# Editing a nanobody against Enterococcus faecalis MerR

The target is MerR from Enterococcus faecalis, and the sequence here may be just one domain of it. The site spans one helical stretch with Ser20, Asn21, Arg24 and Lys28, a loop from Glu72 to Asn75, and another helical stretch with Leu77, Asp78, Gln81, Ile82 and Asp86. All structures and binding effects below are computer predictions, with nothing measured.

Target: MTTRTNPYDPKNSNLIKIGSNLKRLRNKKKLSIETFSEKVSLSSKSISNYERGLNLISIESIIRIHESGLFEEYNLLDLFQILIIDVFDSSEK

Starting nanobody: QVQLQESGGGLVQPGGSLRLSCAASGSSISDYFMGWYRQPPGKQREWVATIGLFGGTQYADSVKGRFAISRDNAKNTVYLQMNDLKPEDTAVYYCNADNSEEESWGQGTQVTVSS

Computed backbone of the complex, before any changes:
């Protein structure tokens, strides 16, 4: 008898993927969580919780990241693509 | 697993033009943010231009109005048209592909602007 396995908790998997993408953005700038948080005007706790998949990053947080000027190579839509849309792409990977 | 190969660099006089190409293989570029970076002699690599998934472009202030990034998905290739070149544009130019899963870099192509 095989029970179907749950290969992932959907909530945790999506939040973990979003957090990983945020961490990749921070690492591209080679910044610590503390320095990154200061530059984007968010608390270090918020950034840490987002990166660890404990909280879903808010639209306001994404906008603050954009308005910080830290990522000149990306417009706001690009940041939403990287952090949100890519994670929920139904084409699976 | 996208692999990138730049070409089109060379020696050009100030005021001249040059077109760089970045040929991609291994995956379609349609799912990647594509970009150009450059490393001037003795300096850190700096961002030049990005073209997004929906065709939006962004440029560093130093190249706005002179450089144009574009993509041709049928040829799996990204271009950087460089006009009104200045000695300050002398650098190794690198192609970059980035998405939510990976980032890839080309090996670079030298652009030298000198009289």
């Amino acid at each position: 008898m095989t029970t179907r396995t749950n290969p992932y908790d959907p909530k945790n998997s999506n939040l973990i993927k979003i957090g990983s993408n945020l961490k990749r953005l921070r690492n591209k700038k080679k910044l610590s969580i503390e320095t990154f948080s200061e530059k984007v005007s968010l608390s270090s706790k918020s950034i840490s919780n987002y990166e660890r998949g404990l909280n879903l990053i808010s639209i306001e947080s994404i906008i603050r990241i954009h308005e910080s000027g830290l990522f000149e190579e990306y417009n706001l839509l690009d940041l939403f693509q990287i952090l949100i849309i890519d994670v929920f792409d139904s084409s699976e990977k | 697993q996208v692999q990138l190969q730049e070409s089109g660099g060379g020696l050009v006089q100030p005021g001249g033009s040059l077109r760089l190409s970045c040929a991609a293989s291994g995956s379609s570029i349609s799912d990647y943010f594509m970009g150009w970076y450059r490393q001037p002699p003795g300096k850190q690599r700096e961002w030049v231009a990005t073209i997004g998934l929906f065709g939006g472009t962004q440029y560093a202030d130093s190249v706005k109005g002179r450089f144009a990034i574009s993509r041709d998905n049928a040829k799996n290739t990204v271009y950087l048209q460089m006009n009104d070149l200045k000695p300050e544009d002398t650098a190794v130019y690198y192609c970059n592909a980035d998405n939510s899963e990976e980032e890839s870099w080309g090996q670079g192509t030298q652009v030298t602007v000198s009289s």

Numbering is sequential along each chain, with no antibody scheme. Edited residues are always the binder's, and the residues they contact are the target's. Each variant is compared with the parent, meaning the best design so far.

## CDR2 and CDR1 along the Leu77 helix

The first variant has valine in place of Leu53 and threonine in place of Phe54, CDR2 residues that rest on Gln81 and Leu77 respectively. The predicted outcome is a gain in binding, so this becomes the parent. Val53 still meets Gln81, while Thr54 has no consistent partner. Bulk seems unnecessary here, though neither edit can take the credit alone.

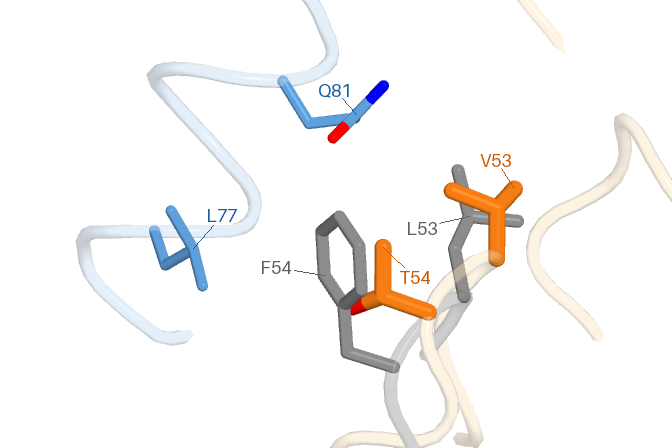
Valine in place of Leu53 and threonine in place of Phe54, near Leu77 and Gln81, with old side chains gray, new ones orange and target residues blue. Throughout, dashed lines are the polar contacts of just the one model drawn; the text follows the consensus of the predictions, so the two can differ.

Next comes tryptophan in place of Phe33 in CDR1, with aspartate in place of Ser100 in CDR3. Phe33 lies against Tyr74, Asp78, Gln81 and Ile82, and Ser100 grazes Asn21 and Arg24. If both go in, binding is expected to weaken sharply. The binder cannot be placed reliably, so there are no contacts to interpret. An oversized ring or a carboxylate near the target's Asp86 could be responsible.

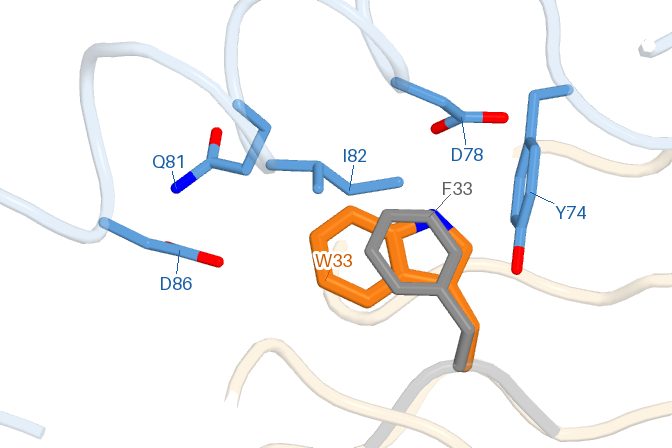
Tryptophan in place of Phe33, with Tyr74, Asp78, Gln81 and Ile82.

Isoleucine in place of Phe33 revisits that patch, along with serine in place of Glu101, which only brushes Arg24. The pair improves predicted binding and is carried forward. Ile33 keeps Tyr74, Asp78 and Ile82, and Ser101 stays marginal. Elsewhere, binder Thr54 reaches Leu77, Asp98 hydrogen-bonds to Tyr74 and Ser100 meets Asp86, while Thr50 loses its packing on Glu73. A smaller hydrophobe may seat better, but removing the charge could also help.

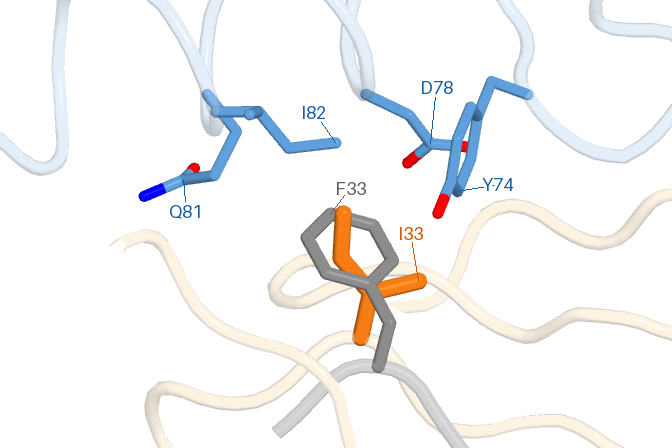
Isoleucine in place of Phe33, with Tyr74, Asp78, Gln81 and Ile82.

Methionine in place of Ile33 tests the contacts with Tyr74, Asp78 and Ile82. Once it is in the sequence, predicted affinity is lower. Met33 misses Ile82, and binder Val53 leaves Gln81. A flexible, unbranched chain probably fills this spot less well.

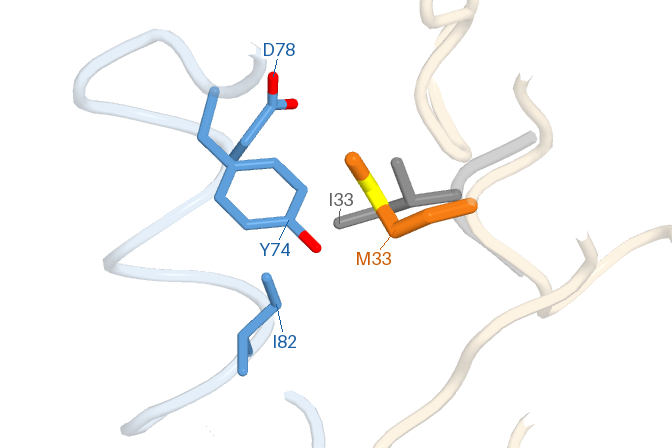
Methionine in place of Ile33, with Tyr74, Asp78 and Ile82.

## CDR3 between Arg24 and Asp86, with edits in the other loops

Glycine in place of Ser100 removes a side chain that leans on Asp86. The computed outcome is a gain in binding, and this is the new parent. The Gly100 backbone hydrogen-bonds to Asn21 and Arg24. Binder Ser101 adds a backbone bond to Asp86, Glu103 a salt bridge to Arg24, and Ile33 packing against Gln81. Binder Gln58 leaves Glu73, and Asn99 loses its backbone bond to Arg24. Glycine's small size and conformational freedom likely let the main chain settle against the target.

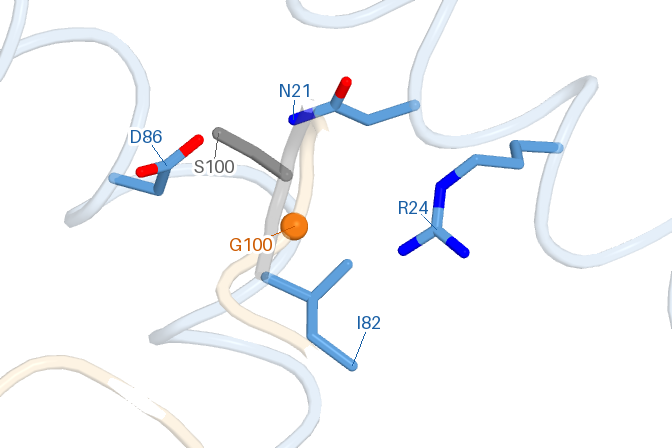
Glycine in place of Ser100, with Asn21, Arg24 and Asp86.

Threonine in place of Gln58, which touches Asn75 from CDR2, comes with tryptophan in place of Ser101, whose backbone bonds to Asp86. If these are introduced, modelled binding weakens. Thr58 only skims the target loop, and Trp101 lies on Asp86 and Ser90 without the bond. Shorter reach at one position or a disturbed backbone at the other may explain it.

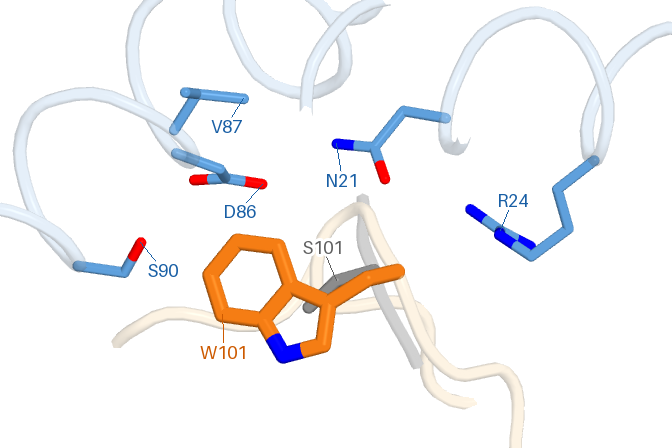
Tryptophan in place of Ser101, with Asp86, Val87 and Ser90.

Another variant puts glutamate in place of Asp31, a CDR1 residue salt-bridged to Lys93, and glutamine in place of Gly100, whose backbone holds Asn21 and Arg24. Together they badly impair predicted binding. Glu31 finds no lasting contact. Gln100 hydrogen-bonds to Arg24 and touches Ile82, but the backbone bonds from positions 100 and 101 vanish, as does binder Asp98's bond to Tyr74. The new side chain may push CDR3 out of position, although the lost salt bridge could matter too.

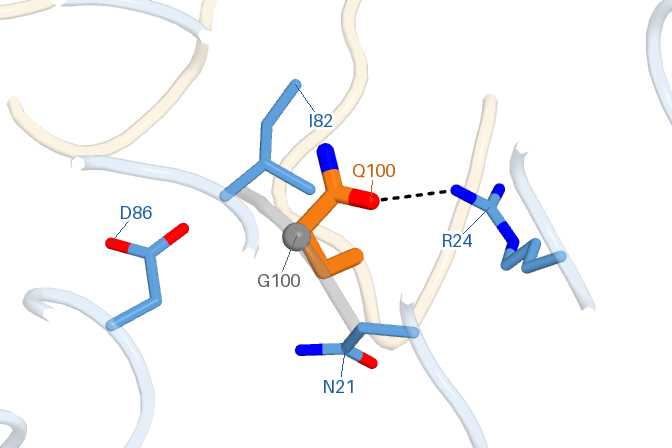
Glutamine in place of Gly100, with Asn21, Arg24, Ile82 and Asp86.

Glutamine in place of Gly52 and arginine in place of Asn99 change residues that hardly reach Asp78 and Asp86, respectively. With both in, expected affinity is much lower. Gln52 bonds to Asn75 and presses on Asp78, while Arg99 stays peripheral. Binder Tyr37 and Gly100 gain hydrogen bonds, but Asp98 loses its salt bridge to Lys28 and Ser101 its bond to Asp86. Filling the space at 52 may shift the binder, so added contacts need not mean a better fit.

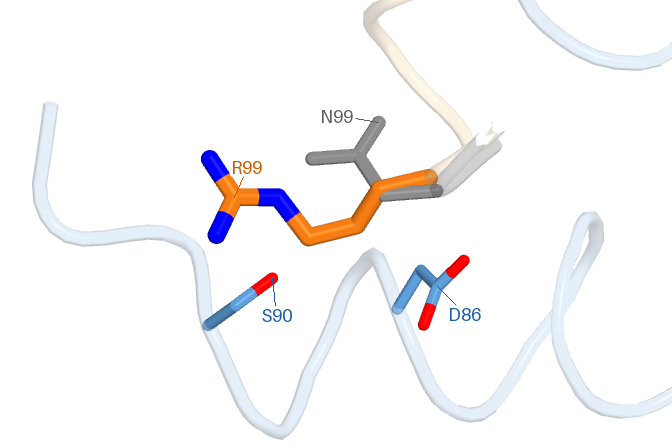
Arginine in place of Asn99, with Asp86 and Ser90.

Tyrosine in place of Gly52, at the edge of Asp78, is paired with isoleucine in place of Gly100, the partner of Asn21 and Arg24. The predicted outcome is a large loss of binding. No dependable binding arrangement emerges. Plausibly, one or both glycines sit where a large side chain cannot fit.

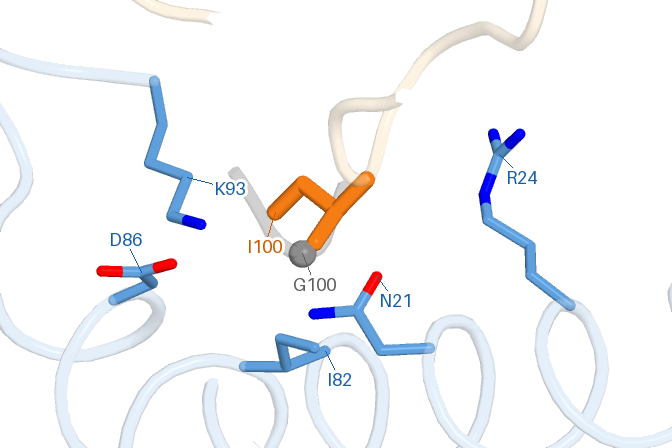
Isoleucine in place of Gly100, with Asn21, Arg24, Ile82 and Asp86.

Now take glycine in place of Thr54, which rests on Leu77, and aspartate in place of Ser101, backbone-bonded to Asp86. If both are made, binding is predicted to weaken. Gly54 lets go of Leu77, and Asp101 merely brushes Asn21 and Arg24. Lost packing or repulsion from the target's Asp86 could account for it.

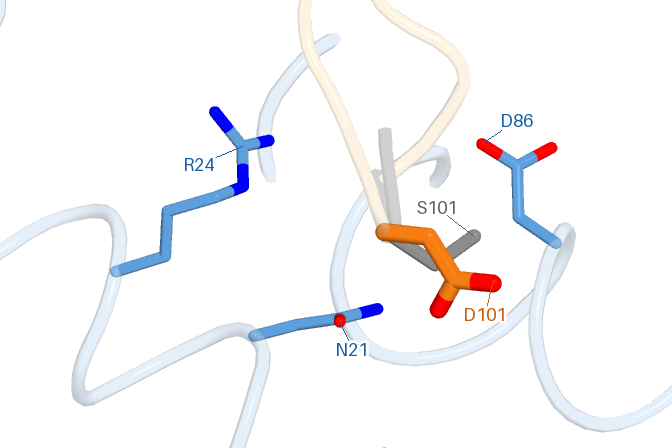
Aspartate in place of Ser101, with Asn21, Arg24 and Asp86.

## The Tyr74 patch and the neighboring CDR3 contacts

Histidine in place of Ile33 alters the residue nestled among Tyr74, Asp78, Gln81 and Ile82. This edit severely impairs computed binding. His33 touches all four, though binder Val53 loses Gln81 and Ser101 loses Asp86. The likely problem is chemistry: burying a polar ring against a partly hydrophobic patch means giving up its bonds to water.

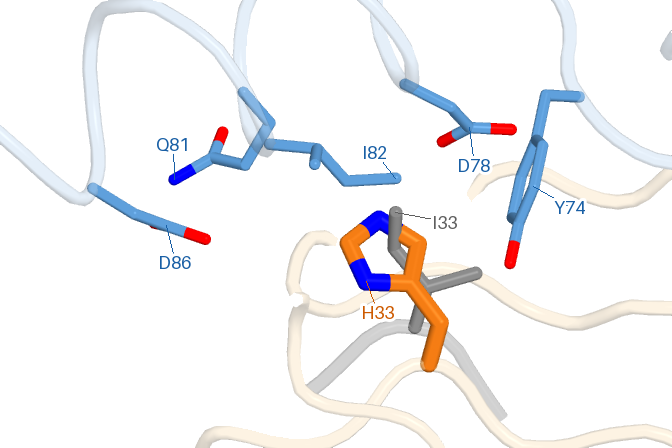
Histidine in place of Ile33, with Tyr74, Asp78, Gln81 and Ile82.

Glutamate in place of Asp98 arrives with lysine in place of Asn99. Asp98 salt-bridges to Arg24 and Lys28 and hydrogen-bonds to Tyr74, while Asn99 grazes Asp86. Once they are in, predicted affinity is higher, and the variant becomes the parent. Glu98 keeps all those bonds and also packs against Arg24 and Tyr74, whereas Lys99 remains marginal. Binder Tyr37 bonds to Lys28, Gln58 regains Glu73, and Gly100 takes over the Asp86 bond from Ser101, though Ile33 leaves Tyr74. Glutamate's extra methylene is a plausible cause, but it is never tested alone.

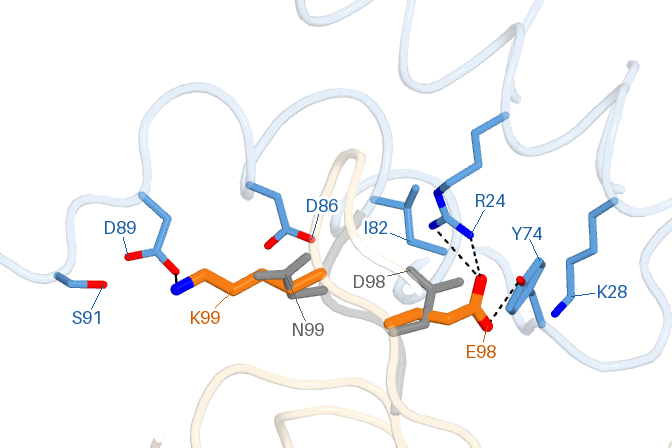
Glutamate in place of Asp98 and lysine in place of Asn99, with Arg24, Lys28, Tyr74 and Asp86.

Leucine in place of Ile33 changes a residue now touching Asp78, Gln81 and Ile82. The modelled outcome is no real change in binding, so isoleucine stays. Leu33 contacts Tyr74 and Asp78, and binder Lys99 settles on Asp86. Either branched hydrophobe seems to serve.

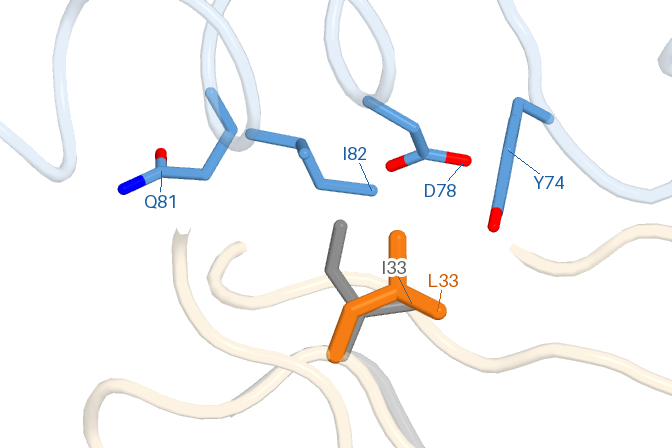
Leucine in place of Ile33, with Tyr74, Asp78, Gln81 and Ile82.

Histidine in place of Lys99 replaces a side chain that scarcely meets Asp86. If it is introduced, binding is expected to stay about the same, and the parent keeps lysine. His99 rests on Asp86 and Ser90 without evident benefit, which suggests a tolerant edge position that does not need a full positive charge.

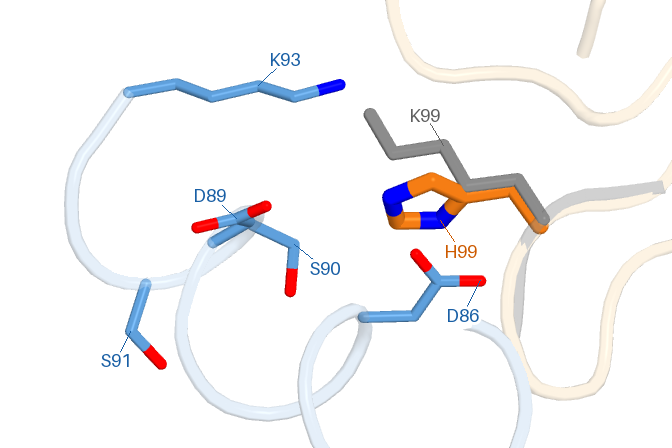
Histidine in place of Lys99, with Asp86 and Ser90.

## Position 101 beside Asn21, with edits facing Gln81

Phenylalanine in place of Val53, which touches Gln81, accompanies histidine in place of Ser101, now backbone-bonded to Asn21. The combination greatly impairs predicted binding. Both new residues keep the old partners, so the contacts offer no explanation, and crowding is only a guess.

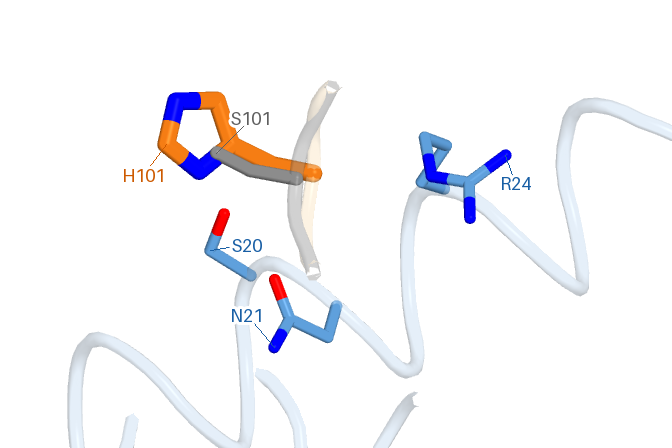
Histidine in place of Ser101, with Ser20, Asn21 and Arg24.

Glutamine in place of Ile33 and glutamine in place of Ser101 alter the packing on Asp78, Gln81 and Ile82 and the backbone partner of Asn21. With both in the sequence, computed affinity is far lower. Gln33 keeps only Asp78, and binder Glu98 stops packing against Tyr74. Gln101 bonds to Asn21 and the Ser20 backbone and touches Arg24, evidently without compensating. A polar residue at 33 is a likely liability, as with histidine.

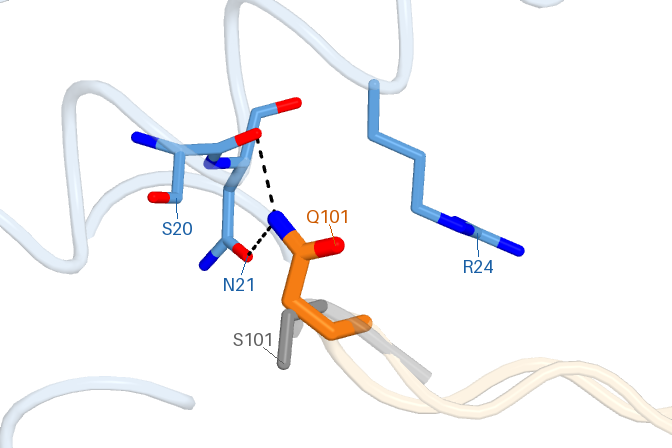
Glutamine in place of Ser101, with Ser20, Asn21 and Arg24.

## The whole interface

The best design is the parent carrying Ile33, Val53, Thr54, Glu98, Lys99, Gly100 and Ser101. It is predicted to bind far better than the starting nanobody, with a confidently modelled interface.

Final sequence: QVQLQESGGGLVQPGGSLRLSCAASGSSISDYIMGWYRQPPGKQREWVATIGVTGGTQYADSVKGRFAISRDNAKNTVYLQMNDLKPEDTAVYYCNAEKGSEESWGQGTQVTVSS

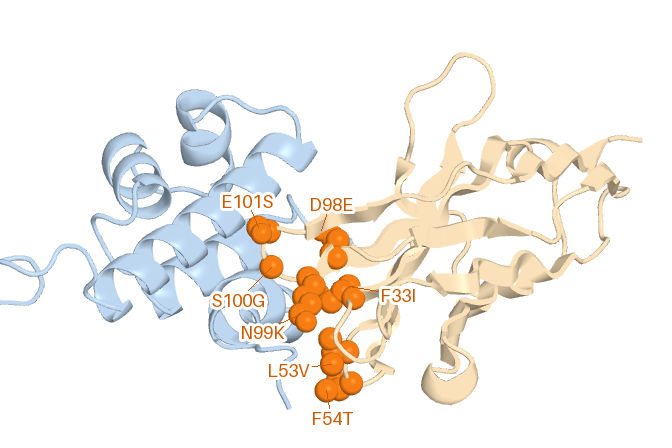
The final complex, with the target pale blue, the binder pale orange and side chains that differ from the start as orange spheres.

The predictions favor a branched hydrophobe at binder position 33, against the target's Asp78, Gln81 and Ile82. Isoleucine and leucine do about equally well there, methionine worse and polar residues much worse. They also favor acidic side chains facing Arg24 and Lys28, supplied by Glu98 and Glu103, with Glu98 reaching Tyr74 too. Glycine at 100 and serine at 101 let the CDR3 backbone bond to Arg24, Asp86 and Asn21, while position 99 accepts lysine or histidine.

Around this core, modest side chains at 53 and 54 cover Gln81 and Leu77. Binder Trp47, Thr50 and Gln58 hold the Glu72 to Asn75 loop, and Tyr37 bonds to Lys28. The predictions argue against replacing Gly52, Gly100 or Ser101 with anything bulky, although each such edit comes paired with another, so the individual blame is uncertain.